# Minibinder mutants against a Cellulophaga PH domain-containing protein

Target, a PH domain-containing protein from Cellulophaga (possibly one domain of it): MNTKLFYNHEEDRSIMMKKDKEELRNWISNLEFIAEELGYLIEIESRIANQKTIKQELHNLQKENAEMVVEMRRYNNTTLGNLECDTVECDAFYLENHERKRNEYLAHIRKYRKTKTKTFSLILLKTA

Starting binder: SLEDDFELLYKVLKKIKKRLNKNSSPEERRFYYQLKDIVRRIAEELKEKGDDTAEEKFKAIEE

This is the structural model for those sequences.
């Protein structure tokens, strides 16, 4: 029997979990900041540009962002105290799930950046 | 009016500046600077029309 193999596996998992928790906390913090920025953008768009297409995009992003905050907070809570993996299959499932959430987050951020750029461009045009 | 636009944007700009800190991400800072550029342009246009009040307020944010 080789007990050293089992110790390395658990230590690697512990390090990965800590890094993933830090990443998730940063995602939540950024999403909360974006929620605040979206509030400003919606007010500015309504008062200066008042364009239906961008207004709808901003409101859709606001809804998506709020839903993602809830999703990521729930994920954070389950990661903090409820993950009991002691098999390779369980570890693989967790890793795939976290990668899926990372891709969802990044796609949302890219969409937000594009809409933000459109909004500022329209504001700049309307105030010229 | 352009004056109303300035006041709205300036208020938002001040709120964002108070939130910024050493840990703020490049994206958070980019939002601030993009808005700041728009506010600066409006203040300059108002000055060209004979109203220096907006430019004086804007300079206070930079200092």
């Amino acid at each position: 029997m080789n007990t050293k193999l089992f110790y390395n596996h658990e230590e690697d998992r512990s390090i990965m979990m800590k890094k993933d928790k830090e990443e998730l906390r940063n995602w939540i913090s950024n999403l909360e900041f974006i929620a605040e920025e979206l509030g400003y953008l919606i007010e500015i768009e309504s008062r200066i540009a008042n364009q239906k297409t961008i207004k709808q995009e901003l409101h859709n992003l606001q809804k998506e962002n709020a839903e993602m905050v809830v999703e990521m907070r729930r994920y954070n809570n389950t990661t903090l105290g409820n993950l009991e993996c002691d098999t390779v299959e369980c570890d693989a499932f967790y890793l795939e799930n976290h990668e899926r959430k990372r891709n969802e987050y990044l796609a949302h951020i890219r969409k937000y950046r594009k809409t933000k750029t459109k909004t500022f461009s329209l504001i700049l045009l309307k105030t010229a | 009016s352009l004056e109303d636009d300035f006041e709205l944007l300036y208020k938002v700009l001040k709120k964002i500046k108070k939130r910024l800190n050493k840990n703020s991400s490049p994206e958070e800072r980019r939002f601030y600077y993009q808005l700041k550029d728009i506010v600066r342009r409006i203040a300059e246009e108002l000055k060209e029309k004979g109203d220096d009040t907006a430019e004086e307020k804007f300079k206070a944010i930079e200092e």

All structures and binding effects described here are computed, not measured.

## Contacts on both binder helices

What does E28Q do to the starting binder?

Prediction: It is predicted to boost binding and becomes the running best. In binder helix 2, Gln28 rests against target Phe33 just as Glu28 does. The contacts don't explain the gain, though shedding a negative charge near target Glu37 may help.

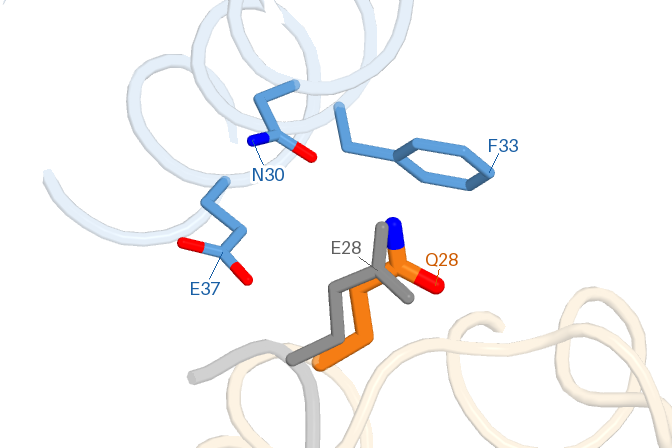
E28Q near target Asn30, Phe33 and Glu37, with the old side chain gray, the new one orange and target residues blue. These views use one predicted model apiece and draw its polar contacts as dashes; a bond that most other predictions lack is treated as absent in the text.

How does L9N compare with the running best?

Prediction: Binding is predicted to diminish sharply, and no reliable complex forms in the model. Leu9, in binder helix 1, lies against target Ile44 and Ile48. A small polar amide probably suits this oily patch poorly.

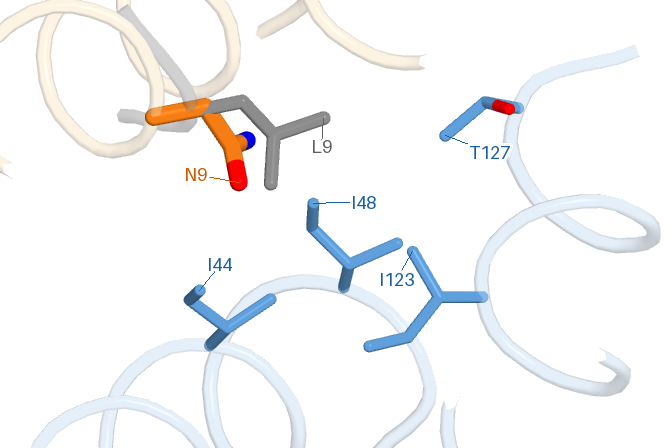
L9N with target Ile44, Ile48, Ile123 and Thr127.

What follows from I42M?

Prediction: This mutation is predicted to diminish binding. Met42 keeps the contact of Ile42 with target Thr127. Elsewhere, binder Ile38 replaces Leu35 against target Phe120, and binder Arg30 approaches the like-charged target Arg113, which may be costly.

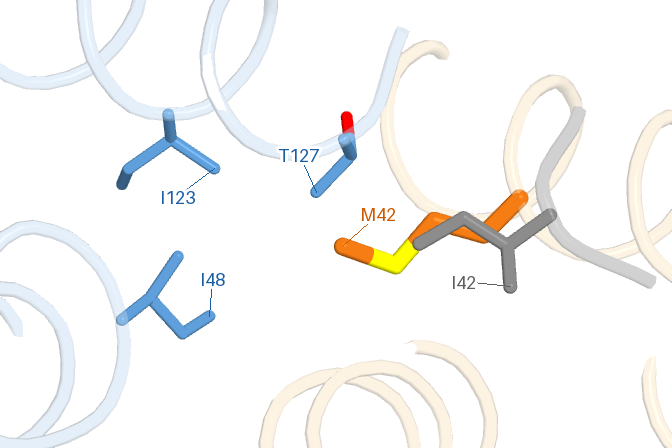
I42M with target Ile48, Ile123 and Thr127.

How does D5N/F31P/I42L fare?

Prediction: Predicted binding diminishes greatly, leaving no trustworthy pose. In the running best, Asp5 touches target Ile48 and Thr127, Ile42 touches Thr127, and Phe31 sits among target Glu37, Tyr40, Leu41, Lys116 and Phe120. Proline could disrupt helix 2, but its effect is not isolated.

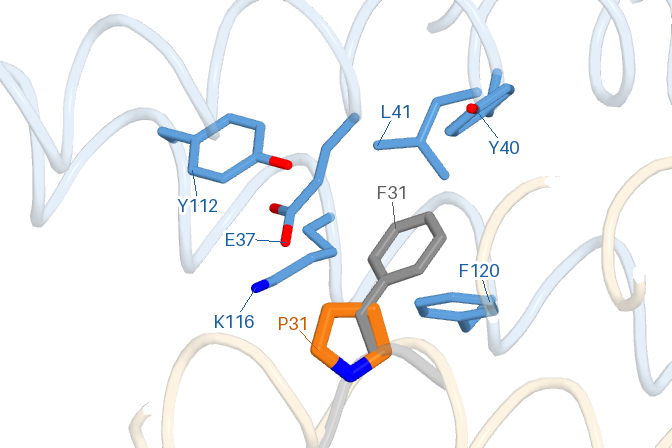
F31P, laid onto the earlier design's pose, with target Glu37, Tyr40, Leu41, Tyr112, Lys116 and Phe120.

What about F31S?

Prediction: Binding is predicted to stay about the same, so Phe31 remains. Ser31 gives up the ring's packing but touches target Phe33 and hydrogen-bonds to target Glu37, Tyr112 and Lys116. These polar contacts may compensate.

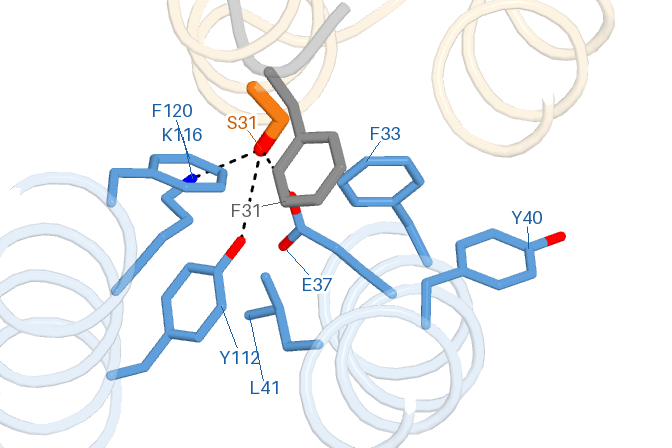
F31S with target Phe33, Glu37, Tyr40, Leu41, Tyr112, Lys116 and Phe120.

What does D5N do alone?

Prediction: It leaves predicted binding essentially unchanged and is not kept. Like Asp5, Asn5 meets target Ile48 and Thr127. The earlier triple mutant's loss therefore more likely stems from F31P or I42L.

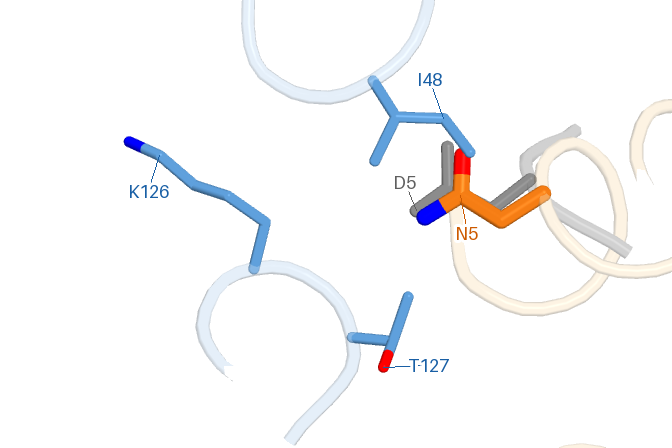
D5N with target Ile48, Lys126 and Thr127.

How does V12S/R19F/Q28S compare?

Prediction: It is predicted to diminish binding severely, and its placement is uncertain. The mutations remove Val12 from target Tyr40 and Ile44, the salt bridge from Arg19 to target Glu36, and Gln28 from target Phe33. Lost hydrophobic contact and lost charge pairing could both contribute.

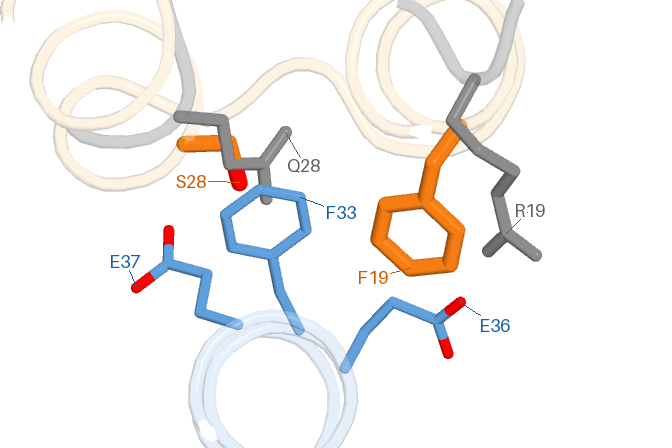
R19F and Q28S with target Phe33, Glu36 and Glu37.

What happens with L9M/F31Y?

Prediction: Binding is predicted to diminish steeply, with no dependable docking. Flexible methionine may fit target Ile44 and Ile48 less well than Leu9 does. Alternatively, tyrosine's added hydroxyl may crowd the Phe31 site between target Glu37 and Phe120.

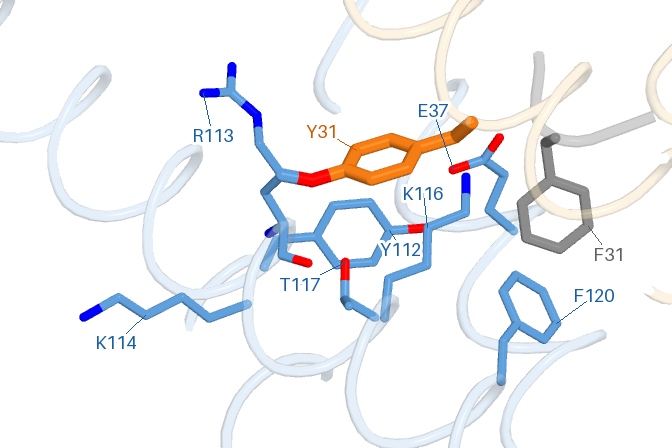
F31Y with target Glu37, Tyr112, Arg113, Lys114, Lys116, Thr117 and Phe120.

What is the effect of I42R?

Prediction: Little change in binding is predicted, and Ile42 stays. Arg42 only grazes target Thr127, while binder Ile38 regains contact with target Phe120. Close packing at position 42 appears dispensable.

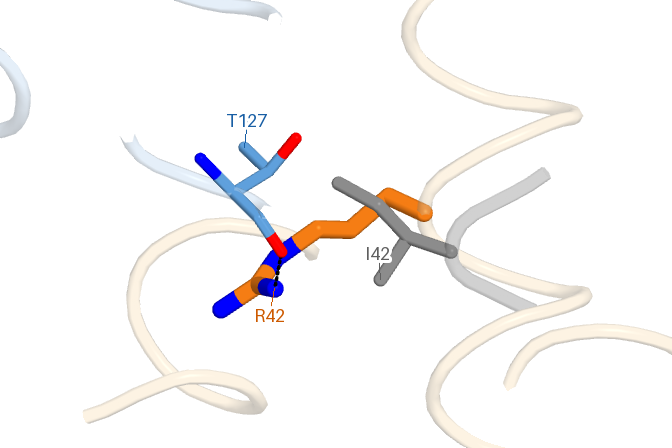
I42R with target Thr127.

## Helix 1 and the middle of helix 2

How does D5K/V12I fare?

Prediction: The pair is predicted to boost binding and becomes the running best. Lys5 keeps the contact with target Ile48 and trades Thr127 for a hydrogen bond to the target's Lys126 backbone. Ile12 covers target Tyr40 and Ile44 as Val12 does, perhaps more fully with its extra carbon. Either mutation could be responsible.

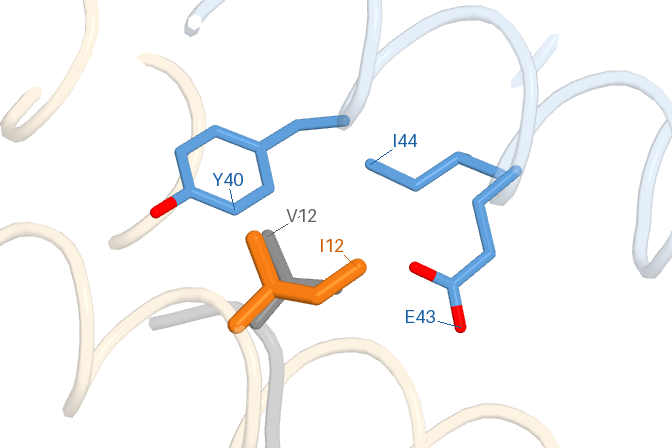
V12I with target Tyr40, Glu43 and Ile44.

What does K5P/K11R/R41E do?

Prediction: This mutant is predicted to diminish binding. Pro5 touches target Ile48 and Thr127 but cannot make the hydrogen bond of Lys5. Unlike Lys11, which has no steady partner, Arg11 pairs with target Glu43, albeit near the positive Arg47. Glu41 still meets target Leu124. Binder Leu35 and Ile38 lose target Phe120 and Ile123 respectively, so looser packing may outweigh the new charge pairing.

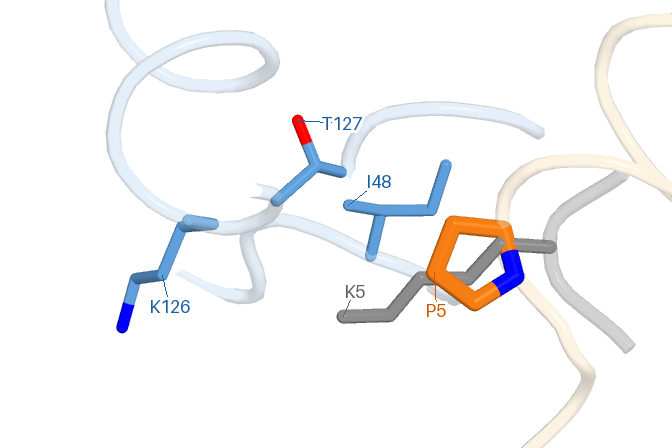
K5P with target Ile48, Lys126 and Thr127.

And K11R/R30A/Q34E?

Prediction: A boost in binding is predicted, making this the running best. Arg11 again pairs with target Glu43, near Arg47. Glu34 keeps the contact of Gln34 with target Phe120 and adds a salt bridge to target Lys116. Ala30 just brushes Lys116, replacing an arginine that has no steady partner and sometimes strays near target Arg113. Binder Gln28 also gains hydrogen bonds to target Ser29 and Asn30. Better charge matching is a plausible cause, though no mutation earns sole credit.

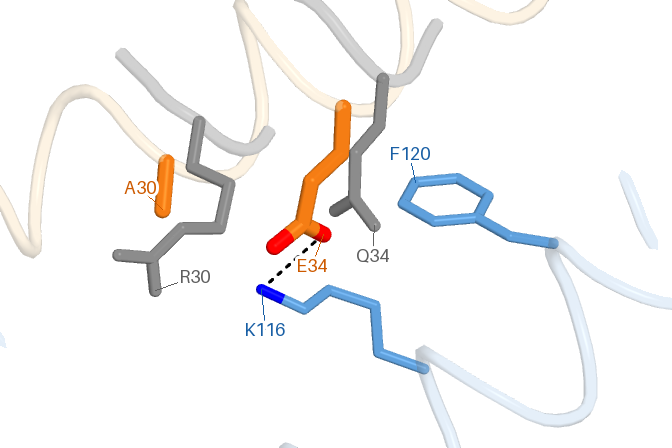
Q34E and R30A with target Lys116 and Phe120.

What follows from I38V/E45R?

Prediction: Predicted binding holds roughly level, and neither mutation is kept. The smaller Val38 retains target Phe120 and Leu124 but loses Ile123. Where Glu45 has no lasting contact, Arg45 hydrogen-bonds to target Leu124 and Thr127 and reaches Ala128. The effects may cancel, or both may be small.

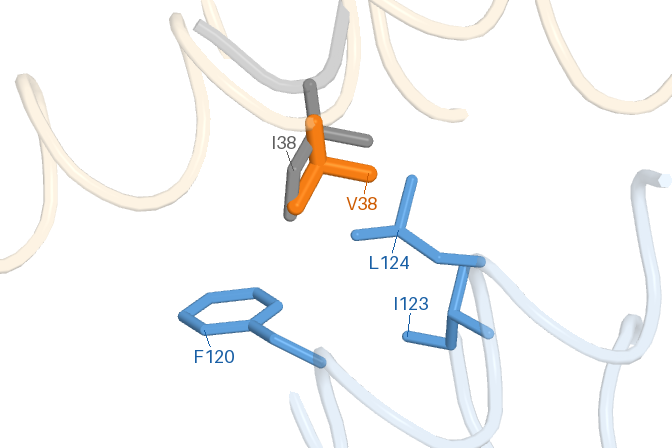
I38V with target Phe120, Ile123 and Leu124.

How does L8Q/L9M/R11K compare?

Prediction: It is predicted to diminish binding heavily. Leu8 lies against target Glu43, Arg47 and Ile48, whereas Gln8 keeps only Arg47. Lys11 loses the salt bridge to Glu43. Met9 preserves the contacts of Leu9 with target Ile44, Ile48 and Ile123, so the other mutations are more visible suspects, although both Met9 mutants fare badly.

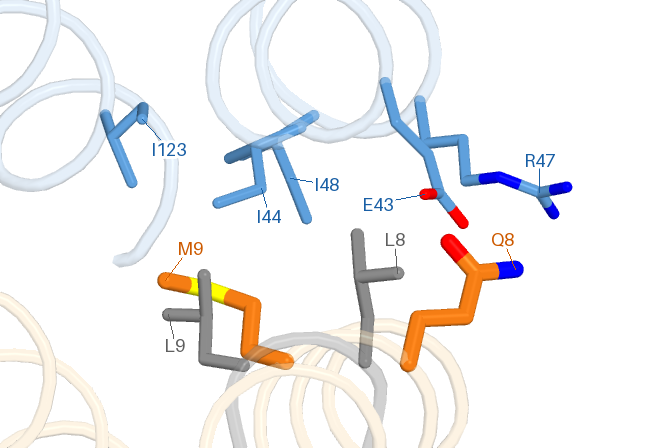
L9M and L8Q with target Glu43, Ile44, Arg47, Ile48 and Ile123.

## Charged positions and their neighbours

What happens with R19L/E34D/L35H?

Prediction: Binding is predicted to diminish markedly. Leu19 touches target Phe33, Glu36 and Tyr40 but lacks arginine's salt bridge to Glu36. The shorter Asp34 stays on target Phe120 yet no longer pairs with Lys116. His35 scarcely reaches Phe120, against which Leu35 nestles. All three losses could contribute.

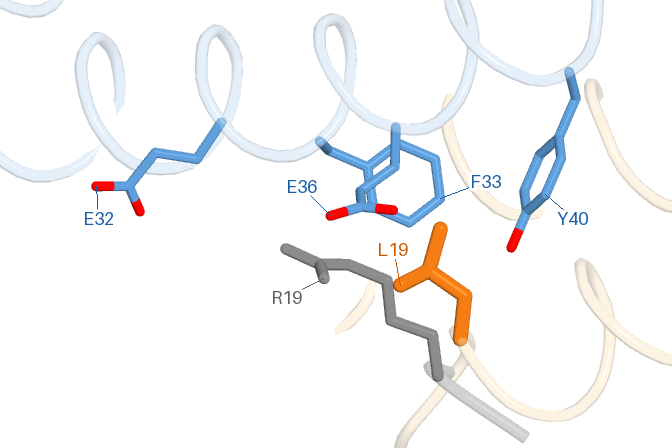
R19L with target Glu32, Phe33, Glu36 and Tyr40.

How does K5D/I12V/E34Q fare?

Prediction: Restoring these starting residues is predicted to diminish binding. Asp5 keeps target Ile48 and adds Thr127, and Val12 still meets target Tyr40 and Ile44. Gln34 stays on target Phe120 but loses the salt bridge to Lys116. That is the clearest chemical loss, though it is not isolated.

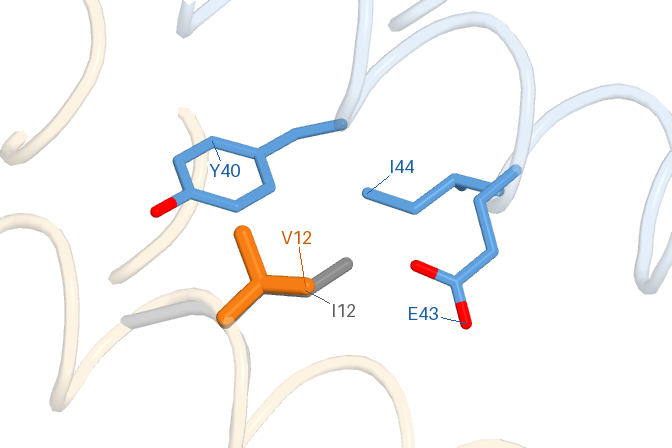
I12V with target Tyr40, Glu43 and Ile44.

What does E27D/R41T do?

Prediction: Binding is predicted to be largely unaffected, so the running best stands. Asp27 keeps the salt bridge to target Arg113 but drops the hydrogen bond of Glu27 to target Asn30. Thr41 settles against target Leu124, which Arg41 only skims. Either acid seems able to serve at position 27.

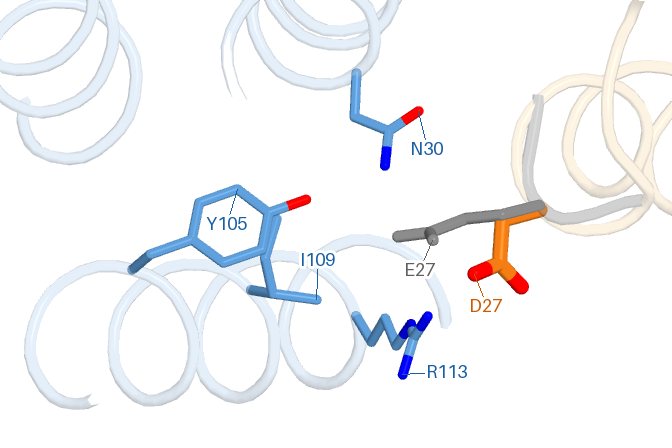
E27D with target Asn30, Tyr105, Ile109 and Arg113.

## What the target wants from a binder

The overall best carries D5K/K11R/V12I/E28Q/R30A/Q34E and is predicted to bind far better than the starting binder.

Its sequence: SLEDKFELLYRILKKIKKRLNKNSSPEQRAFYYELKDIVRRIAEELKEKGDDTAEEKFKAIEE

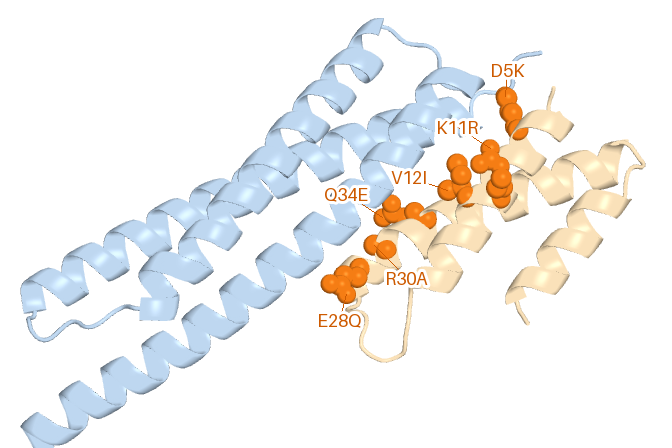
The final complex, with the target pale blue, the binder pale orange and side chains that differ from the start as orange spheres.

The predictions favor a branched hydrophobic face on binder helix 1, with Leu8, Leu9 and Ile12 covering target Tyr40, Ile44 and Ile48, and Lys5 alongside. On binder helix 2, Phe31, Leu35 and Ile38 gather around target Phe120, although a hydrogen-bonding serine also serves at position 31.

Around this core, they favor matched charges: binder Arg11 with target Glu43, Arg19 with Glu36, an acid at 27 with Arg113, and Glu34 with Lys116. Neutral Gln28 is preferred to glutamate beside target Phe33. Binder positions 41, 42 and 45 appear to offer little gain.

The predictions argue against Asn9 and Met42 individually. On the weaker evidence of combined mutations, they also discourage polar residues at binder positions 8, 12 and 35, methionine at 9, proline at 5 or 31, tyrosine at 31, and giving up the salt bridges at 11, 19 and 34.